Researcher: The target is a bacterial cold shock domain-containing protein.

Target sequence: MASTNGTVKRLVSDKGFGFVAAADGNEYFFHQSSCAVPFDQLREGDSVTFETGQGPKGPRAENVRKSGS

Starting antibody Fv: VH: EVQLVESGGALVQPGRSLRLSCAASGFTFSDYVMHWVRQAPGKGLEWVSGIYADGSGMGYADSVKGRFTISRDNAKNSLYLQVNSLRAEDTALYYCVKALTFYDVESGGWRQDVYWGQGTLVTVSS VL: DIVMTQFPLSLPVTPGEPASISCRSSQSKLDRKGSIYVDWYLQKPGQSPQLLIYLDDFRASGVPDRFSGSGSGTDFTLKISRVEAEDVGVYYCMQDLDNFTFGQGTRLEIK

The two are predicted to dock like this:
């Protein structure tokens, strides 16, 4: 349930996915279906909050949303 | 050098049990999600089970739920599959598969590091 | 559960000609307006599967550029611009959103 703070590291906007970097140094894959805001409103460098999870190919971010915006 | 070496496959009668093992080396095992995928002779690929890198969660195909148990020992770099109540339909080559998706800063691109072992054969025959 | 359906199941090809393999997902995740991403694997005779394409259209390391992938929604395609003898084998599509789900396979053969 605890949220994690991080930064949008990379967006592949035409494919609908990206990665967020958490303050702990880990990177988390996310798909646009895991965004709490429209994916096209995200920009690289945005501060975000998300829940960490695991997928079949490693760490994933869930419920990705902007911080302080 | 990455290696995944499966073992424990055998010829057994229906209703028996086996423990399959996969010994991993050449990479940081505790970073990777691990999977078992099987292939019946002359047939296609079927995902069987997966386990998160830290062992915190597991998944199973409906065809094996309640009969198969996946586990890992990160200190021994090993993946296991306990296969109980074996049926003829479980006859297959069982592959150990490692998977991780990451951004490779040196190449500037996204990569998937997916590697399959050579498999261990389970034959269930009366 | 997501079902991945491949066609054709058998694909005889003359060397040097193009080939195209299709894969269609059932739509359990698309009700959320999300996309399913697909990998493509080649299993050559007597070998373990090898990754060709991931996330629909990214080529794995060492895969020749004659292989390309595309897809949107529920429909995905692997194309080989010029088939070579070494391309013989069974091609599988796979989705990886929740777990791994494979198509039935497409056997590519030289005729």
């Amino acid at each position: 349930m605890a949220s994690t703070n991080g930064t949008v590291k990379r967006l592949v906007s035409d494919k609908g996915f990206g990665f967020v970097a958490a303050a702990d140094g880990n990177e988390y894959f996310f798909h646009q279906s895991s965004c709490a805001v429209p994916f096209d409103q995200l920009r690289e460098g945005d501060s975000v909050t998300f829940e960490t999870g695991q997928g079949p190919k490693g760490p994933r971010a869930e419920n990705v949303r902007k911080s302080g915006s | 050098e990455v290696q995944l070496v499966e073992s424990g496959g055998a010829l057994v009668q229906p209703g028996r049990s086996l423990r399959l093992s996969c010994a991993a080396s050449g990479f940081t095992f505790s970073d990777y999600v691990m999977h078992w995928v099987r292939q019946a002779p002359g047939k296609g690929l079927e995902w069987v089970s997966g386990i998160y890198a830290d062992g915190s969660g597991m998944g199973y195909a409906d065809s094996v739920k309640g009969r198969f148990t996946i586990s890992r020992d990160n200190a021994k770099n090993s993946l296991y599959l306990q296969v109980n109540s074996l049926r003829a339909e479980d006859t297959a080559l069982y592959y150990c598969v490692k998977a991780l998706t990451f951004y490779d800063v040196e190449s500037g691109g996204w990569r998937q590091d997916v590697y399959w072992g050579q498999g261990t054969l389970v034959t269930v025959s009366s | 559960d997501i079902v991945m359906t491949q066609f054709p199941l058998s694909l005889p090809v003359t060397p040097g000609e193009p080939a195209s393999i299709s894969c269609r997902s059932s739509q359990s995740k698309l009700d959320r307006k999300g996309s399913i991403y697909v990998d493509w694997y080649l299993q050559k005779p007597g070998q373990s599967p090898q990754l060709l394409i991931y996330l629909d259209d990214f080529r794995a390391s060492g895969v020749p550029d004659r292989f390309s992938g595309s897809g949107s929604g529920t429909d995905f395609t692997l194309k080989i611009s010029r088939v070579e003898a070494e391309d013989v084998g069974v091609y599988y599509c796979m989705q990886d959103l929740d777990n791994f789900t494979f198509g039935q396979g497409t056997r590519l053969e030289i005729k």

Modeller: Every structure and binding outcome here is predicted rather than measured.

Researcher: Numbering each chain sequentially, would VH W110V beat the starting design at binding?

Modeller: Most likely, yes, and it becomes the current lead. The start has no reliable pose, whereas V110, in CDR-H3, rests against target strand residues F17 and F19. A compact hydrophobic side chain may fit this aromatic surface better than bulky tryptophan.

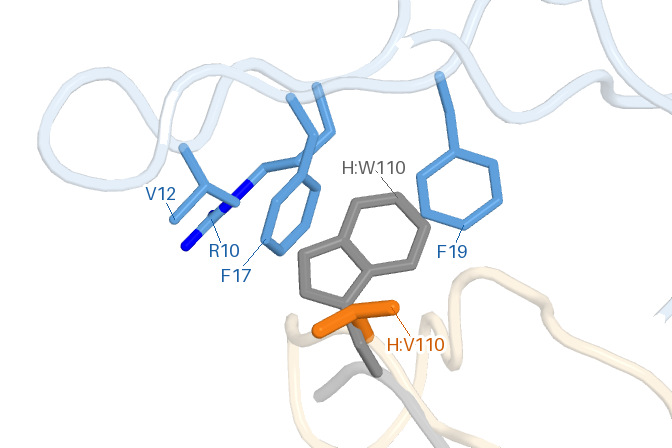
VH W110V beside target R10, V12, F17 and F19, with the old side chain gray, the new orange and the target blue. Each close-up shows one of several predicted models, with close polar atoms joined by dashes; some don't hold up in repeat predictions, and the text doesn't count them.

Researcher: Does predicted binding rise after VH H35V?

Modeller: No, it falls. In CDR-H1, H35 packs against target loop residue P56 and hydrogen-bonds to its backbone. Valine's side chain cannot form that bond and keeps no lasting contact.

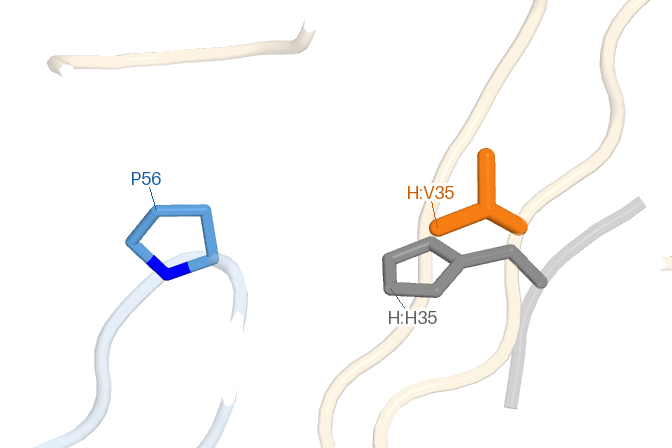
VH H35V beside target P56.

Researcher: Is predicted binding diminished by VH Q112E/VL Y37F?

Modeller: No, it is enhanced, and both edits carry forward. At VH 112, in CDR-H3, a hydrogen bond to target loop residue K57 becomes a salt bridge, with packing retained. In CDR-L1, F37 gives up tyrosine's hydrogen bonds to target H31 and the K15 backbone but still lies against F17 and H31. Charge pairing plausibly helps, though neither edit is isolated.

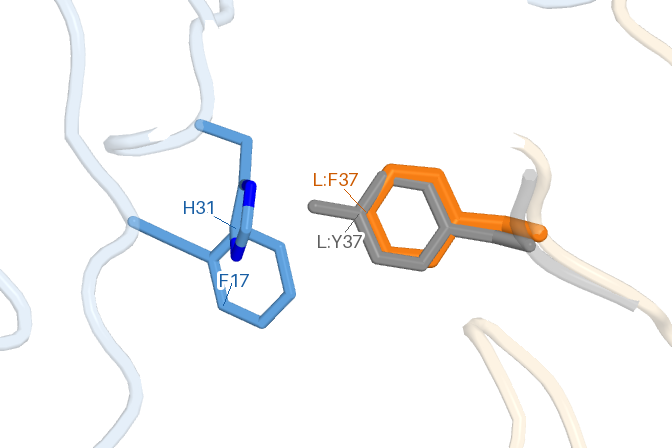
VL Y37F beside target F17 and H31.

Researcher: How does VL L55V/F100Y compare with the current lead?

Modeller: It is predicted to bind far more weakly. In CDR-L2, L55 reaches target F17 and F29, while the shorter valine reaches only F17. In CDR-L3, Y100 meets target P56 and K57 as phenylalanine does. Lost packing or a poorly accommodated hydroxyl could be responsible.

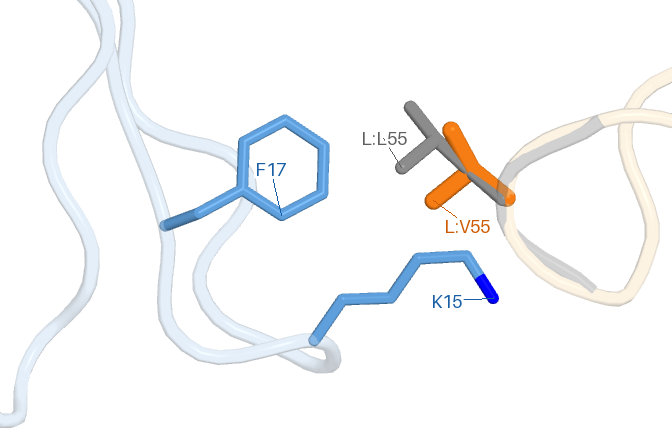
VL L55V beside target K15 and F17.

Researcher: What is the net effect of VH L100P with VL D39A/L97K?

Modeller: A large predicted loss, leaving no dependable pose. In the current lead, VH L100 in CDR-H3 grazes target K57, VL L97 in CDR-L3 grazes P56, and VL D39 in CDR-L1 forms a salt bridge with K57. Removing that acid, adding positive charge nearby or constraining the loop with proline could each hurt.

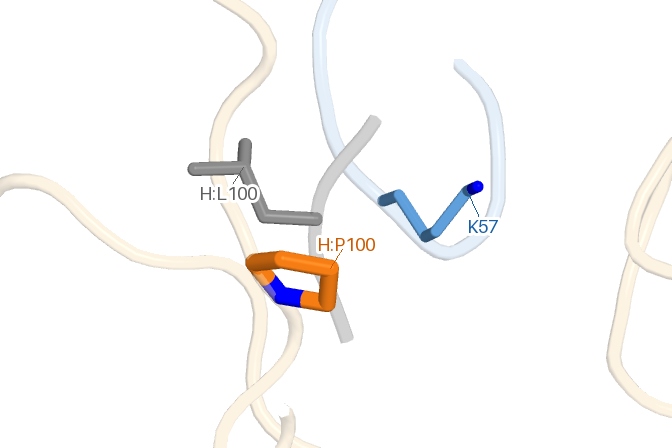
VH L100P beside target K57.

Researcher: Briefly, what should VH A53P do?

Modeller: It is expected to diminish binding. A53, in CDR-H2, has no stable target contact, and proline only brushes target Q54. The contacts don't explain the decline.

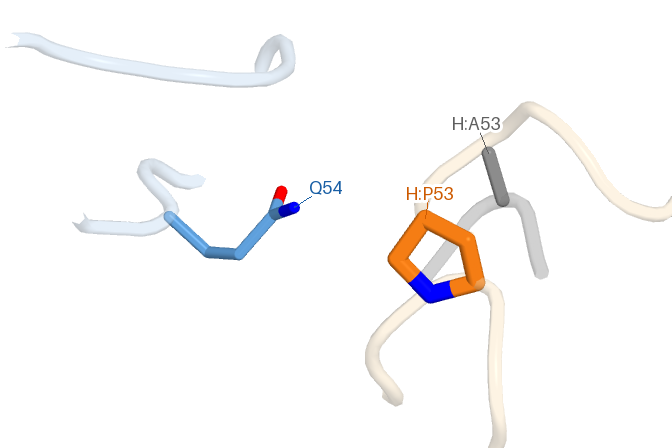
VH A53P beside target Q54.

Researcher: If VL F100V were built, would it beat the current lead?

Modeller: Probably not; it would fall short. Valine loses the ring's packing against target P56 and K57, the pose moves, and VL S35 loses its hydrogen bond to target S33. The position seems to need phenylalanine's reach.

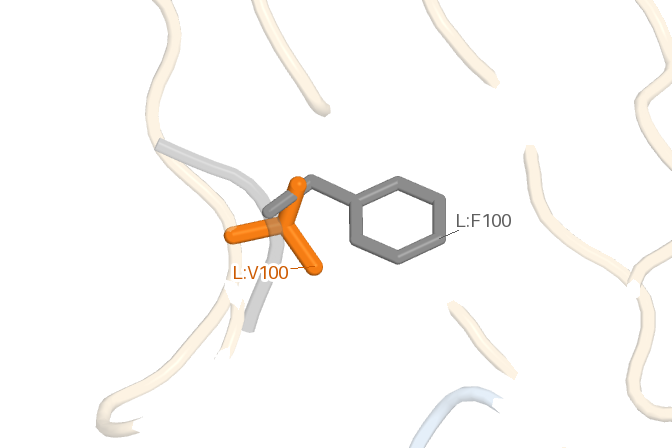
VL F100V, with no target residue near enough to draw.

Researcher: Does binding rise after VL S35G/L55E?

Modeller: No, it falls sharply in the prediction. In CDR-L1, glycine loses serine's hydrogen bond to target S33 and only skims H31 and S33. E55 trades packing on target F17 and F29 for a salt bridge with R60. That charge pair apparently cannot offset the combined losses.

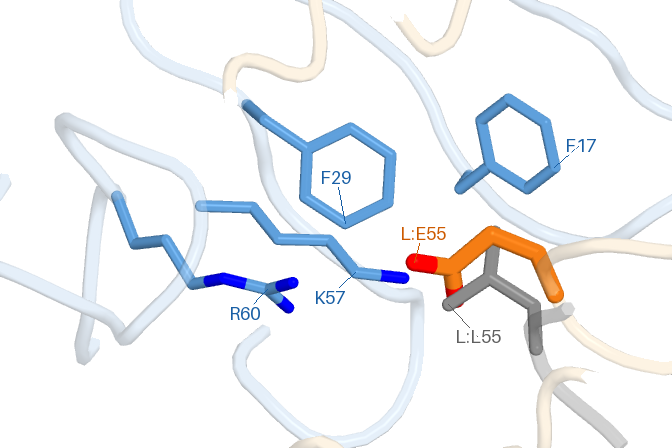
VL L55E beside target F17, F29, K57 and R60.

Researcher: Is binding diminished by VH F102W/VL F37G?

Modeller: Yes, it is predicted to be. Either ring at VH 102, in CDR-H3, makes only glancing contact with target F19. Glycine at VL 37 abandons target F17 and H31, and the VL S35 hydrogen bond disappears. VH Y103 gains packing on target K9 and E27, and the VH G108 backbone bonds to R10, but the missing VL ring may matter more.

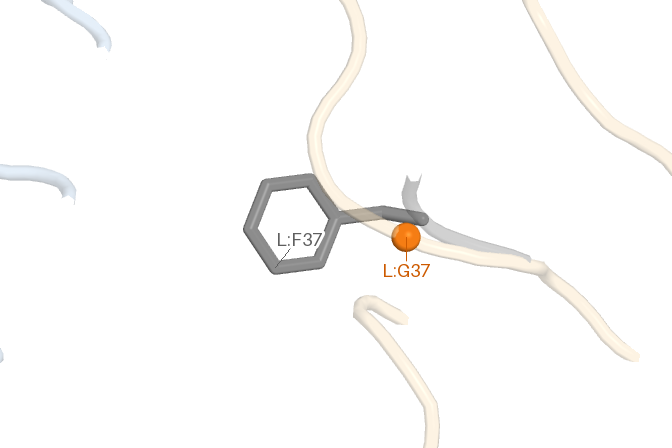
VL F37G, with no target residue within drawing range.

Researcher: How does VH Y103H/VL G34A compare?

Modeller: Its modelled binding is much weaker. In CDR-H3, Y103 lies against target R10 and F19, which the smaller histidine hardly reaches. VL 34, in CDR-L1, goes from brushing target S33 to packing on E62. The pose shifts: VH Y52, L100 and F102 gain contacts while VH V33, A99 and T101 lose some. Either edit could drive this rearrangement.

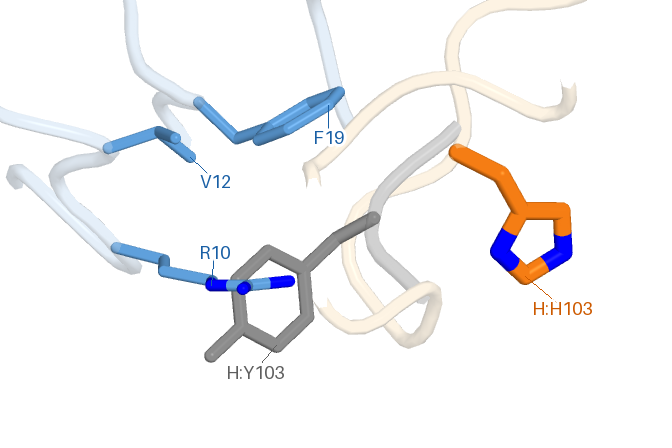
VH Y103H beside target R10, V12 and F19.

Researcher: What is the net effect of VH G109D?

Modeller: Essentially none is predicted, so it is not kept. This CDR-H3 glycine has no steady contact, and aspartate merely grazes target R10. VH Y103 gains packing on target K9, while VH T101 leaves F29 and VL S35 loses its bond to S33.

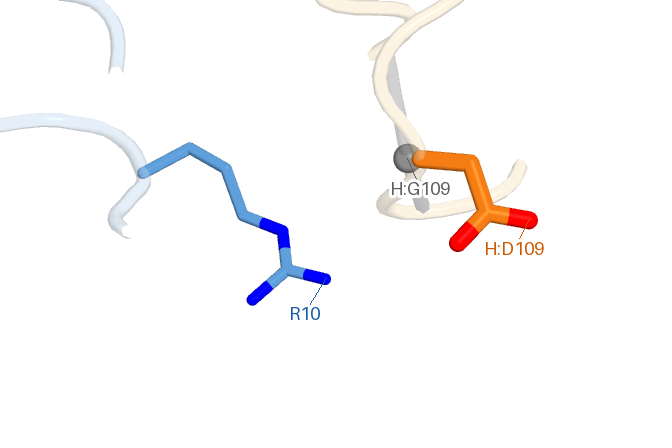
VH G109D beside target R10.

Researcher: What do you expect from VH G57P/V105A with VL K33N?

Modeller: Enhanced predicted binding, and all three join the current lead. VH 57, in CDR-H2, stays off the target, though neighbouring M58 now packs on target P56. VH 105, in CDR-H3, loses a faint contact with R10. VL 33, in CDR-L1, previously unengaged, now packs on target Q32 and S33 and hydrogen-bonds to Q32 through its backbone. The new contacts may outweigh losing those of VH T101 with F29 and VL S35 with S33, but no single edit can be credited.

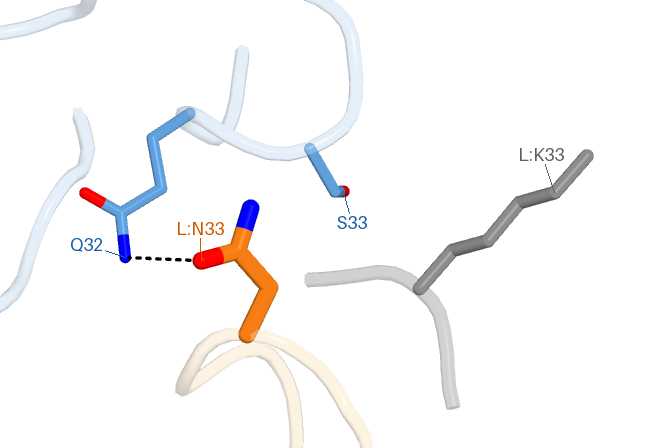
VL K33N beside target Q32 and S33.

Researcher: On this background, would VH G109D beat the current lead?

Modeller: Most likely, yes, and it is kept. Neither glycine nor aspartate holds a target contact, so the gain has no visible cause at the interface. The contrast with its earlier round suggests that context matters.

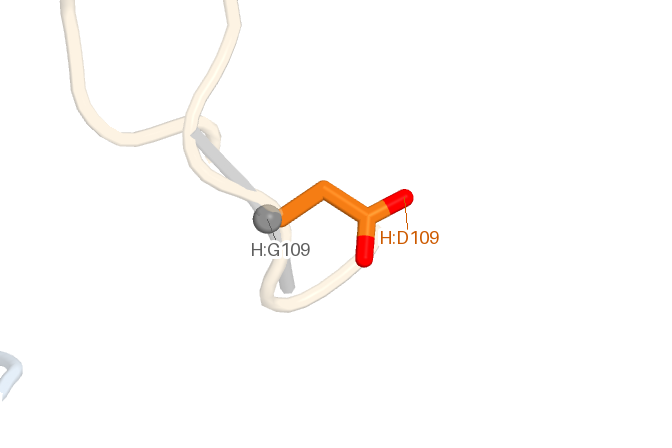
VH G109D, with no target residue close enough to show.

Researcher: Does binding rise after VH G108D with VL D39Q/F58A?

Modeller: No, the prediction drops steeply. VH 108, in CDR-H3, turns a slight touch on target R10 into a salt bridge. However, VL 39 trades its salt bridge with target K57 for a hydrogen bond, and VL 58, in CDR-L2, loses its packing on K15 and F17. VH V33 also leaves K57, while the VL L55 backbone gains a bond to K15. Losing both the acid and the ring plausibly outweighs the gains.

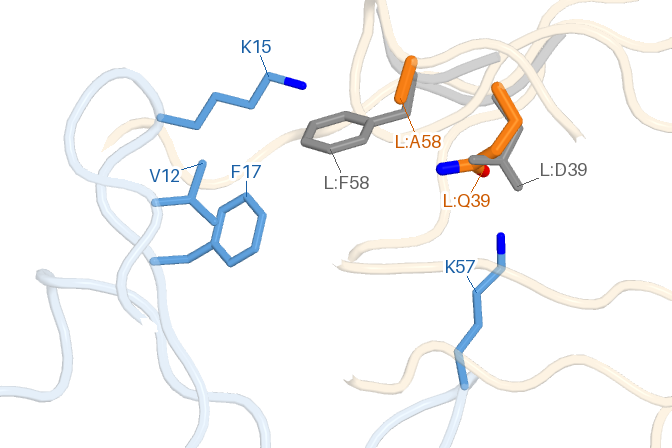
VL F58A/D39Q beside target V12, K15, F17 and K57.

Researcher: Is binding diminished by VH A53P on the current lead?

Modeller: No, it is predicted to stay about level, and the edit is not adopted. Proline now packs on target Q54, where alanine has no firm contact, and the VL N33 backbone gains a hydrogen bond to target H31. Added contacts need not bring improvement.

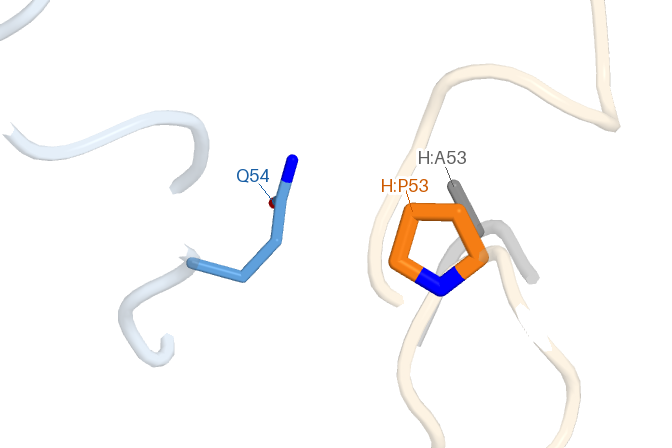
VH A53P beside target Q54.

Researcher: How does VL D96N compare?

Modeller: It is expected to bind more weakly. In CDR-L3, asparagine preserves the packing on target K57 but replaces the salt bridge with a hydrogen bond. A new bond from the VL L97 backbone to target R60 does not compensate. Since the side chains are similar in shape, the charge probably matters.

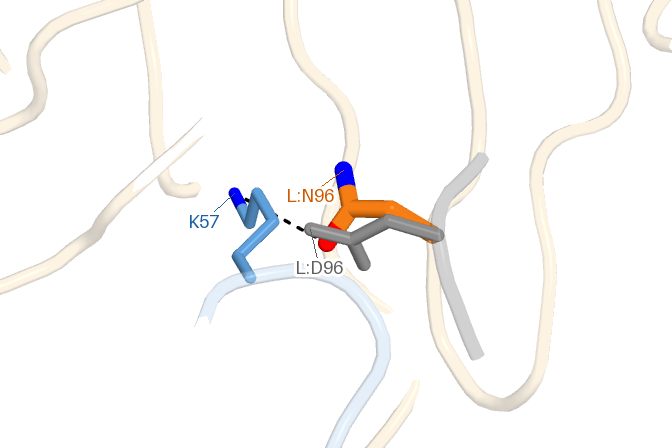
VL D96N beside target K57.

Researcher: Which design is best overall?

Modeller: The one carrying VH G57P/V105A/G109D/W110V/Q112E and VL K33N/Y37F. It has a confidently modelled interface and is predicted to bind far better than the start.

Final sequences: VH: EVQLVESGGALVQPGRSLRLSCAASGFTFSDYVMHWVRQAPGKGLEWVSGIYADGSPMGYADSVKGRFTISRDNAKNSLYLQVNSLRAEDTALYYCVKALTFYDAESGDVREDVYWGQGTLVTVSS VL: DIVMTQFPLSLPVTPGEPASISCRSSQSKLDRNGSIFVDWYLQKPGQSPQLLIYLDDFRASGVPDRFSGSGSGTDFTLKISRVEAEDVGVYYCMQDLDNFTFGQGTRLEIK

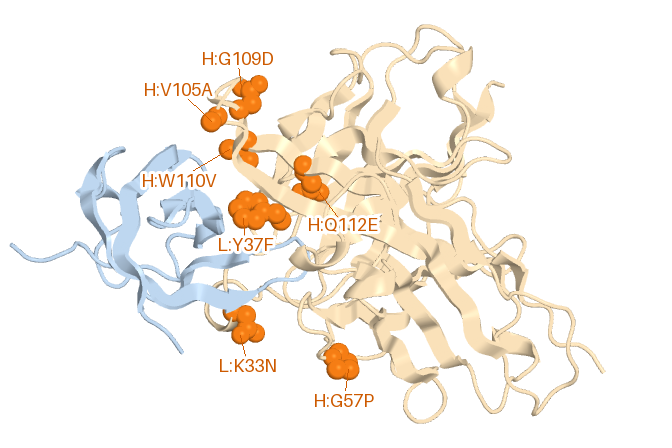
The whole final complex, with the target pale blue, the binder pale orange and side chains differing from the start as orange spheres.

Researcher: What does this target want from a binder?

Modeller: The predictions favor acids around target K57, supplied by VH E112, VL D39 and VL D96, with VL F100 packing alongside. Next door, target P56 suits the hydrogen bond from VH H35 and packing from VH V33 and M58.

On the target's aromatic face, they favor hydrophobic side chains: compact VH V110 against F17 and F19, VH Y103 against K9, R10 and F19, and VL F37, L55 and F58 around F17. VL D57 adds a salt bridge with target K15.

They disfavor neutralizing the acids around K57, replacing VH H35 with valine, restoring tryptophan at VH 110 or shrinking the contacting rings, although several of these warnings rest on combined edits. Designs that gain a salt bridge to target R10 or R60 while giving up established contacts fare poorly in the predictions.